Student: The target is a macro domain-containing protein from Savagea: MIEYVNLDIFKSKADAIVNPVNTVGVMGAGLAKLFAERYPKMEKEYVQLCEDGKLRVGMLHWYESDDYWLVNFPTKAHYENLSKLAYIEAGLKTFVATYKNYPIESISFPQLGSGLGGLVWEDVRQLMERYLQDLPLHIYIHVPPFHDA

The starting antibody Fv, numbered sequentially along each chain, is: VH: DVQLQESGPSLVKPSQTLSLTCSVTGDSVTSNIWSWIRKFPGNRLEYMGFVTPEGETYYNPSLKSRISITRDTSKNQYYLDLNSVTTEDTATYYCANGGFTYWGQGTLVTVSA VL: DIVLTQSPATLSVTPGNSVSLSCRASQSVSFLLHWYQQKSHESPRLLIKYADELLSGIPSRFSGSGSGTDFTLSINSVETEDFGMYFCQQKRDSPFTFGGGTKLEIK

Predicted structure:
């Protein structure tokens, strides 16, 4: 079941929250930077995995913090438009195949792959719904509120 | 057991392209992040860029798109191309893995007319 | 770019004495600070990663400390093979910048 919400992902009631990352080991900007500030031990493990070539597109990094399962989800690695959608699809396939290994009943996703030119949220949203809508999980997709200006 | 070795010309003329090869043994060029670093006269180190397992590249902005890093999976090699060189590009060039636990021995490239 | 300032630029020491080398970052790099040794005509060698994790095979007289912006490499009882250049590097943010180095030389 998918529910669209407009609250801060760090205020989620879900068991897990998804952090969009790259495969090179830098949580230096945007949402990833906020994750790094809140979860320094997770950041250290993520950096080590990237440096060792053990976190690549189509893999997921699950980390148990004090409050959430954190899921580092690579969305950046190659050829902007097609490669970004293909990377998101690869990660979603892995999520579907592996989420049952973790004790979660709910998960929060950000708008994967948005904020960089070339990806239309509607295309990403359709992809996410294709893989996630029939899962026996409570899935929250966090979207920004409408801006009055 | 991972070994890296740089090869290429030791002398390049200004305005030409500097081209170097890193040969990798003991690991695959598609299984890790592979980097280029250079050391200028006077002991200043500069991180130039890298290529990821997926083939994505990241370049130091100071190189202003003069840099290209590519690889050949059949030869297990990756490459540095630096366009439009000047005497300020004279340096010892190193290849290294993403964790910097393995380095090549370095190759000095002099840019001189 | 994150600027790393190493001090002193040169440190003269008699073997057997202990030393500390400083690296300061222009903004927080958290724990993502590494230390390298480079001897004459050799490649850099990673000594310490993540501020304080000593790599396998590096003598226990080396240690690292600090977080955020201020970092220290310590060598307890310097040996003759320790002389050379020492560099810090941050990997918090691209480009991954290096400090200017500290030369450790015999007194």
């Amino acid at each position: 079941m998918i529910e669209y919400v407009n609250l801060d992902i760090f205020k989620s009631k879900a068991d897990a929250i998804v952090n969009p990352v790259n495969t090179v080991g830098v949580m230096g900007a945007g949402l990833a930077k906020l994750f790094a500030e809140r979860y320094p031990k997770m950041e250290k493990e993520y950096v080590q995995l990237c440096e060792d070539g053990k976190l690549r597109v189509g893999m997921l990094h699950w980390y148990e913090s004090d409050d959430y399962w954190l899921v580092n989800f690579p969305t950046k690695a190659h050829y902007e438009n097609l490669s970004k959608l293909a990377y998101i699809e690869a990660g979603l396939k892995t999520f579907v195949a592996t989420y049952k290994n973790y004790p979660i009943e709910s998960i929060s996703f950000p708008q994967l792959g948005s904020g960089l030119g070339g990806l239309v949220w509607e295309d990403v949203r359709q992809l996410m719904e294709r893989y996630l809508q029939d899962l026996p999980l409570h899935i929250y997709i966090h979207v920004p509120p409408f801006h009055d200006a | 057991d991972v070994q890296l070795q740089e090869s290429g010309p030791s002398l390049v003329k200004p305005s030409q392209t500097l081209s170097l090869t890193c040969s990798v043994t003991g690991d695959s060029v598609t299984s890790n992040i592979w980097s280029w670093i250079r050391k200028f006269p006077g002991n200043r180190l500069e991180y130039m860029g890298f290529v990821t397992p997926e083939g994505e590249t990241y370049y130091n902005p100071s190189l202003k798109s003069r840099i290209s890093i590519t690889r050949d999976t059949s030869k297990n090699q990756y490459y540095l191309d630096l366009n439009s060189v000047t005497t300020e590009d004279t340096a010892t060039y190193y290849c290294a893995n993403g964790g910097f636990t393995y380095w090549g021995q370095g190759t000095l490239v002099t840019v001189s007319a | 770019d994150i600027v790393l300032t190493q001090s002193p630029a040169t440190l003269s020491v008699t073997p057997g004495n202990s030393v500390s080398l400083s690296c300061r970052a222009s903004q927080s790099v958290s724990f993502l600070l590494h230390w390298y040794q480079q001897k004459s005509h050799e490649s850099p060698r990673l000594l310490i990663k993540y501020a304080d994790e000593l790599l396998s095979g590096i003598p226990s007289r080396f240690s690292g400390s600090g977080s955020g912006t201020d970092f220290t490499l310590s060598i307890n009882s310097v040996e003759t093979e320790d002389f050379g250049m020492y560099f810090c590097q941050q990997k918090r943010d691209s480009p991954f910048t290096f400090g200017g180095g500290t030369k450790l030389e015999i007194k």

Tutor: All structures and binding changes here are computed predictions, not measurements.

Student: Tell me what VH P53Q does to affinity.

Tutor: Predicted affinity stays about the same. This CDR-H2 proline rests against target R56. Glutamine keeps that contact and adds a hydrogen bond to the target's G53 backbone, without evident benefit. The starting design remains the current lead.

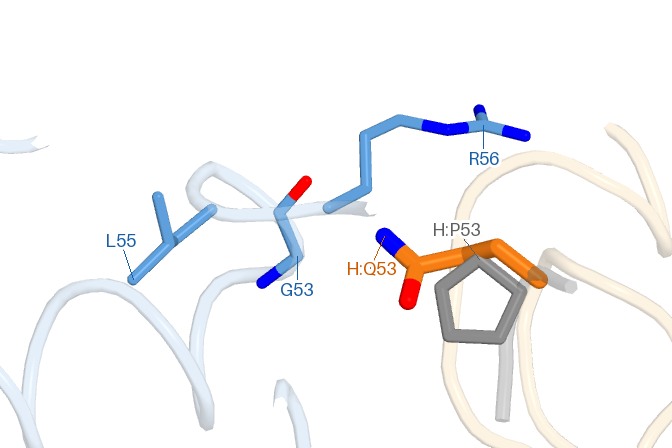
VH P53Q beside target G53, L55 and R56, with the old side chain gray, the new one orange and target residues blue. Throughout, dashed lines are the polar contacts of just the one model drawn; some don't hold up in repeat predictions, and the text doesn't count them.

Student: Is VL D93G a poorer binder than the current lead?

Tutor: No, it is predicted to be equivalent and is not kept. The CDR-L3 aspartate only grazes target V26 and G28, so glycine, with no lasting contact, probably gives up little.

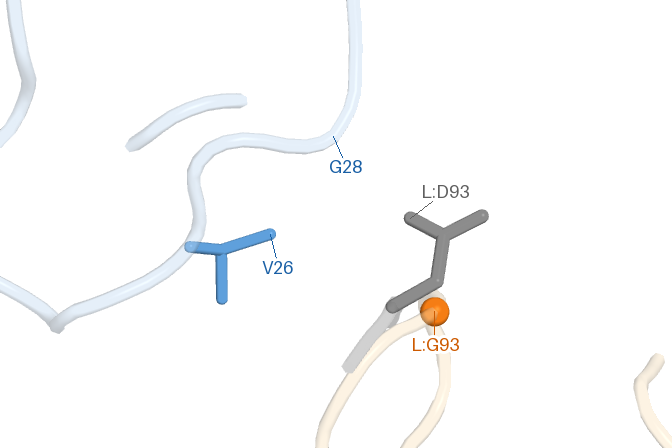
VL D93G near target V26 and G28.

Student: Do VH N32F and T52N together do anything to binding?

Tutor: Not really, the pair is modelled as neutral and is dropped. In CDR-H1, phenylalanine turns a glancing contact with target D52 into packing, while the CDR-H2 asparagine stays as peripheral as threonine. VL F31 loses target K44.

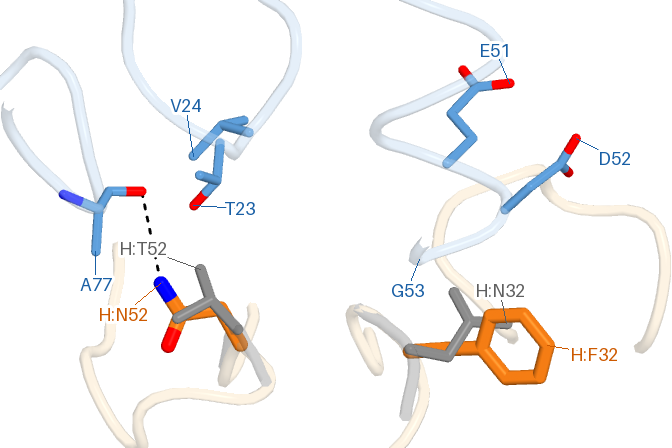
VH N32F and T52N with target T23, V24, E51, D52, G53 and A77.

Student: Up, down or flat: binding after VH T57A?

Tutor: Up, in the prediction, so this candidate becomes the current lead. Neither residue holds a stable target contact from this CDR-H2 position. Elsewhere, VL L32 gains target E43, while VH E54 and E56 lose target V57 and A77 respectively. These shifts don't clearly explain the gain.

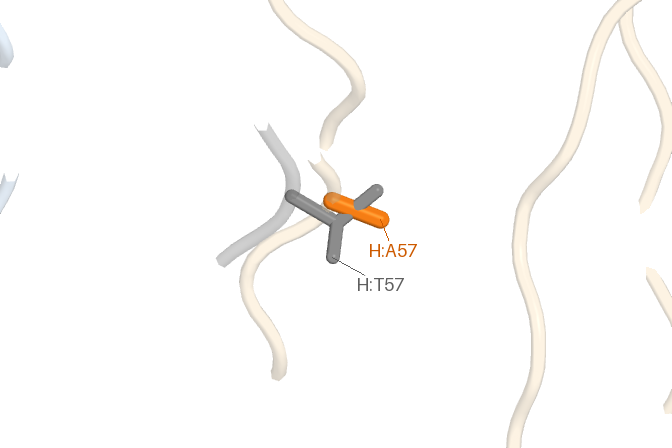
VH T57A, with the old binder overlaid on the new pose and no target residue near enough to draw.

Student: Should I prioritize VL Y50D when choosing binders to make?

Tutor: No, predicted binding falls sharply. The CDR-L2 tyrosine lies against K44 and Q48 on a target helix and hydrogen-bonds to E51. Aspartate merely brushes K44. It probably lacks the necessary reach and surface, and it brings negative charge toward an acidic patch.

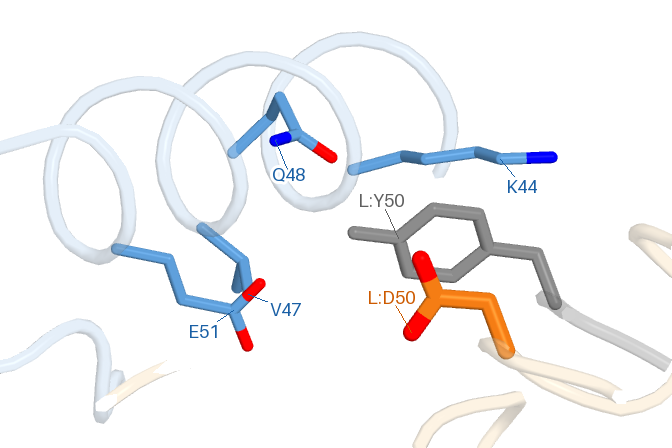
VL Y50D facing target K44, V47, Q48 and E51.

Student: Would VH F50R hurt the grip on the target?

Tutor: Yes, it is expected to weaken it. The CDR-H2 phenylalanine sits against target V24 and H78. Arginine keeps V24 and hydrogen-bonds to H78, but a flexible, charged side chain probably suits this spot less than a nonpolar ring.

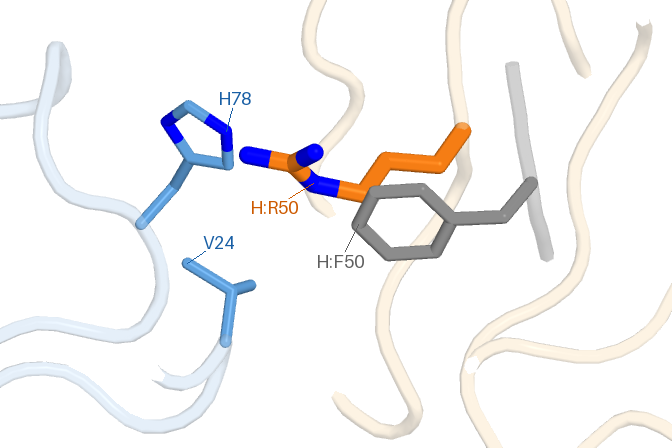
VH F50R beside target V24 and H78.

Student: Tell me what VL Y50H does to affinity.

Tutor: It lowers predicted affinity greatly. Histidine preserves the hydrogen bond to target E51 and meets V47, but gives up K44 and Q48. Taken with the aspartate result, this suggests that tyrosine's broad coverage of the helix matters and the bond alone is insufficient.

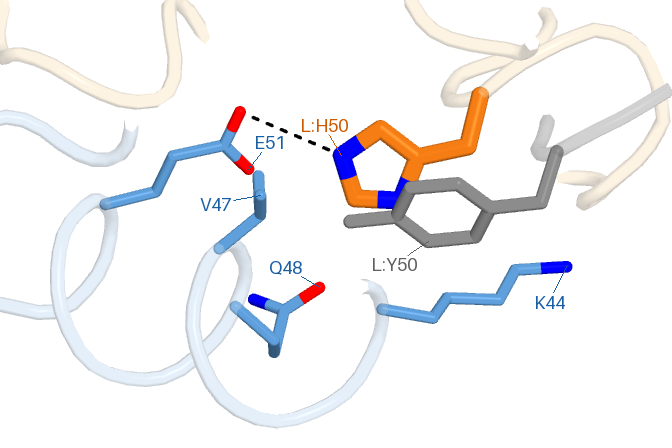
VL Y50H facing target K44, V47, Q48 and E51.

Student: Is VH G98L a poorer binder than the current lead?

Tutor: No, it is predicted to be better and takes over. The CDR-H3 glycine hardly reaches target E51, whereas leucine nestles against both V24 and E51, plausibly filling empty space. VH E54 and E56 also gain contacts, while VL F31 and L32 each lose one.

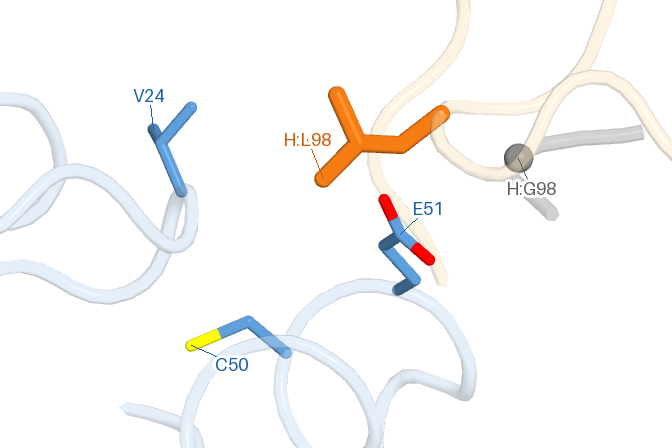
VH G98L with target V24, C50 and E51.

Student: Do VH I33T and VL D93G together do anything to binding?

Tutor: Yes, they strengthen computed binding, and both enter the current lead. In CDR-H1, threonine only skims target V24, where isoleucine makes firm contact, and the VL glycine sheds a faint contact with target G28. VH E54 regains a hydrogen bond to the target's V57 backbone, perhaps through a subtle repositioning. VL D93G alone is neutral on the starting design, but neither edit is isolated on this background.

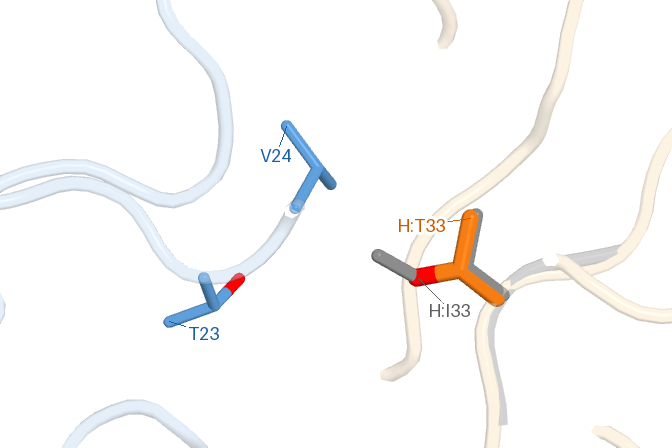
VH I33T near target T23 and V24.

Student: Up, down or flat: binding after VL L32M?

Tutor: Flat, as modelled, so leucine stays. Methionine keeps this CDR-L1 position against target V47 and also reaches E43, while VL Y50 loses target Q48. Either hydrophobic side chain seems adequate.

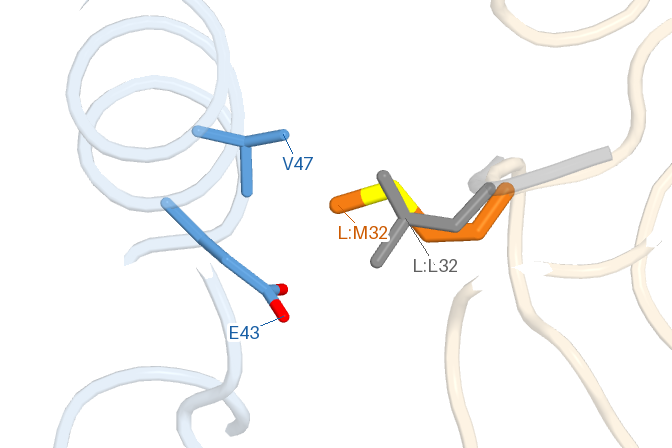
VL L32M beside target E43 and V47.

Student: Should I prioritize VH A57I?

Tutor: There is no particular reason, as predicted binding is about the same. In the current lead, this residue hydrogen-bonds to target H78 through its backbone, which isoleucine does too. Alanine stays.

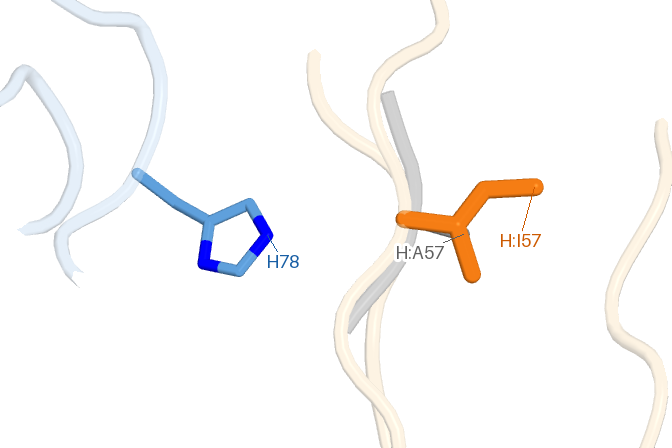
VH A57I near target H78.

Student: Would VL R92S hurt the grip?

Tutor: No, binding is expected to hold steady, and arginine stays. Serine forfeits the CDR-L3 salt bridge to target E43 and just grazes V26. That bridge may contribute little, as often happens when charges can interact with water instead.

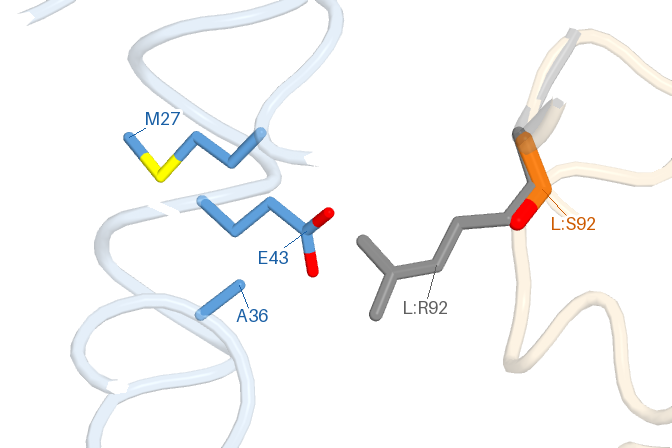
VL R92S with target M27, A36 and E43.

Student: Tell me what VH G99N does to affinity.

Tutor: It lowers predicted affinity. The CDR-H3 glycine has only faint contact with target E51. Asparagine presses against it and hydrogen-bonds to D52, but VH E54 loses its bond to the target's V57 backbone. The loop may need glycine's small size or flexibility here.

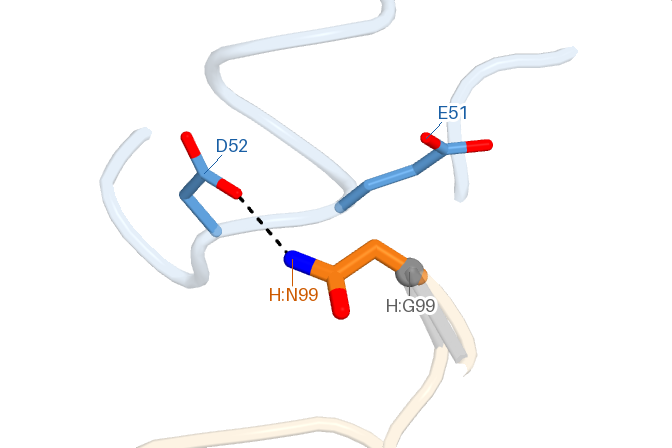
VH G99N beside target E51 and D52.

Student: Is the candidate with VH E54D and VL S94V a poorer binder than the current lead?

Tutor: No, it is computed to be equivalent, and neither edit is kept. In CDR-H2, the shorter aspartate still touches target V57 but loses the backbone hydrogen bond, along with A77 and Y87. In CDR-L3, valine stays against target Y79 and trades serine's hydrogen bond to it for contact with V26. A loss and a gain might cancel, or both edits might be neutral.

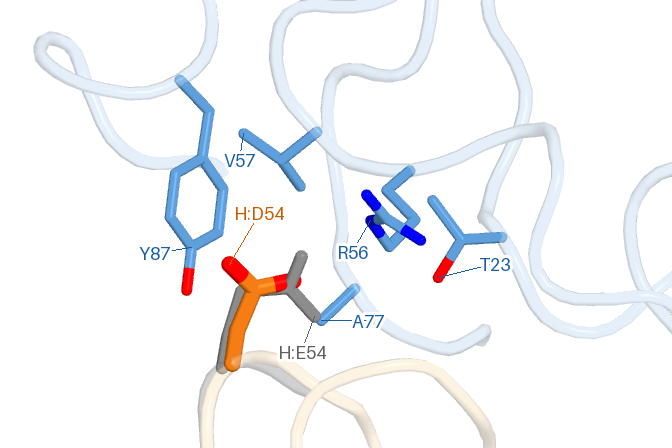
VH E54D with target T23, R56, V57, A77 and Y87.

Student: Do VH P53Q and VL S94L together do anything to binding?

Tutor: Yes, they strengthen predicted binding, and this candidate becomes the current lead. Glutamine keeps target R56, adds G53 and hydrogen-bonds to the L55 backbone. Leucine gives up serine's hydrogen bond but spans target V26 and Y79, a natural setting for a hydrophobic side chain, although VH F50 and Y58 lose Y79. VH P53Q alone is neutral on the starting design, but here it bonds differently, so the credit stays with the pair.

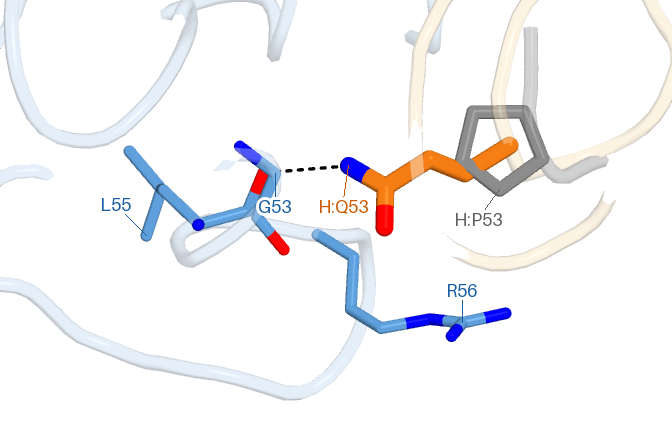
VH P53Q beside target G53, L55 and R56.

Student: Up, down or flat: binding after VL R92K?

Tutor: Flat, in the prediction. Lysine keeps the positive charge and the salt bridge to target E43, and the current lead stands.

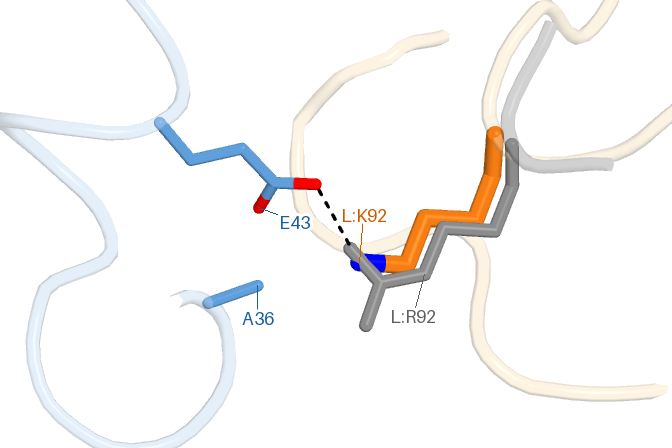
VL R92K near target A36 and E43.

Student: Should I prioritize VL R92H?

Tutor: There is no particular reason, since modelled binding hardly moves. Like serine, histidine loses the bridge to target E43 and only brushes V26, again suggesting that the bridge is dispensable. Arginine stays.

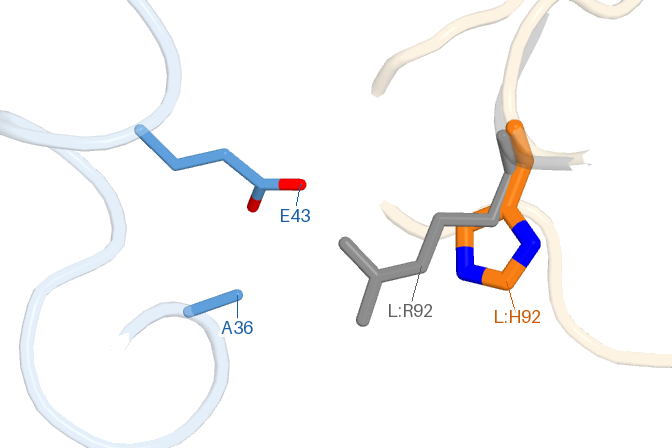
VL R92H near target A36 and E43.

Student: Which design is best overall?

Tutor: The one carrying VH I33T, P53Q, T57A and G98L with VL D93G and S94L. It is predicted to bind far better than the start, through a confidently modelled interface: VH: DVQLQESGPSLVKPSQTLSLTCSVTGDSVTSNTWSWIRKFPGNRLEYMGFVTQEGEAYYNPSLKSRISITRDTSKNQYYLDLNSVTTEDTATYYCANLGFTYWGQGTLVTVSA VL: DIVLTQSPATLSVTPGNSVSLSCRASQSVSFLLHWYQQKSHESPRLLIKYADELLSGIPSRFSGSGSGTDFTLSINSVETEDFGMYFCQQKRGLPFTFGGGTKLEIK

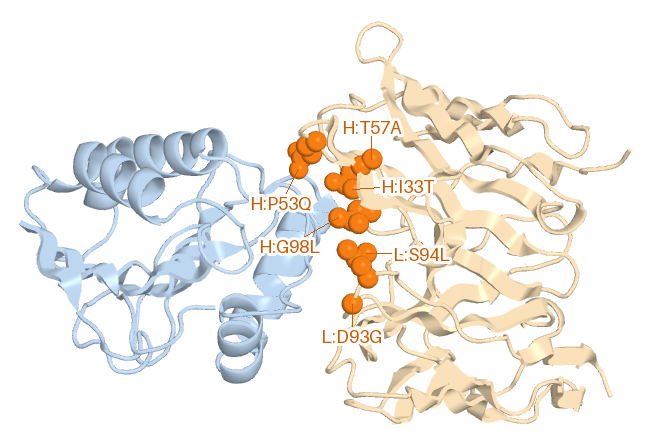
The final complex, with the target pale blue, the binder pale orange and side chains that differ from the start as orange spheres.

Student: What does this target want from a binder?

Tutor: Along the target helix bearing K44, V47 and E51, the predictions favor tyrosine at VL 50, with leucine or methionine at VL 32. VL E53 and K91 form salt bridges to target K44 and E51, though their importance is untested.

Around target V24, V26, H78 and Y79, they favor nonpolar side chains: phenylalanine at VH 50, leucine at VH 98 and possibly leucine at VL 94. Polar CDR-H2 residues complete the modelled interface, with VH Q53 and E54 bonding to the backbone of target L55 and V57, and VH E56 engaging target N81, K84 and Y87. VH 57 takes alanine or isoleucine, and VL 92 tolerates every replacement tried.

The predictions argue against aspartate or histidine at VL 50, arginine at VH 50 and asparagine at VH 99. They also suggest that an extra hydrogen bond alone is a poor reason to choose an edit.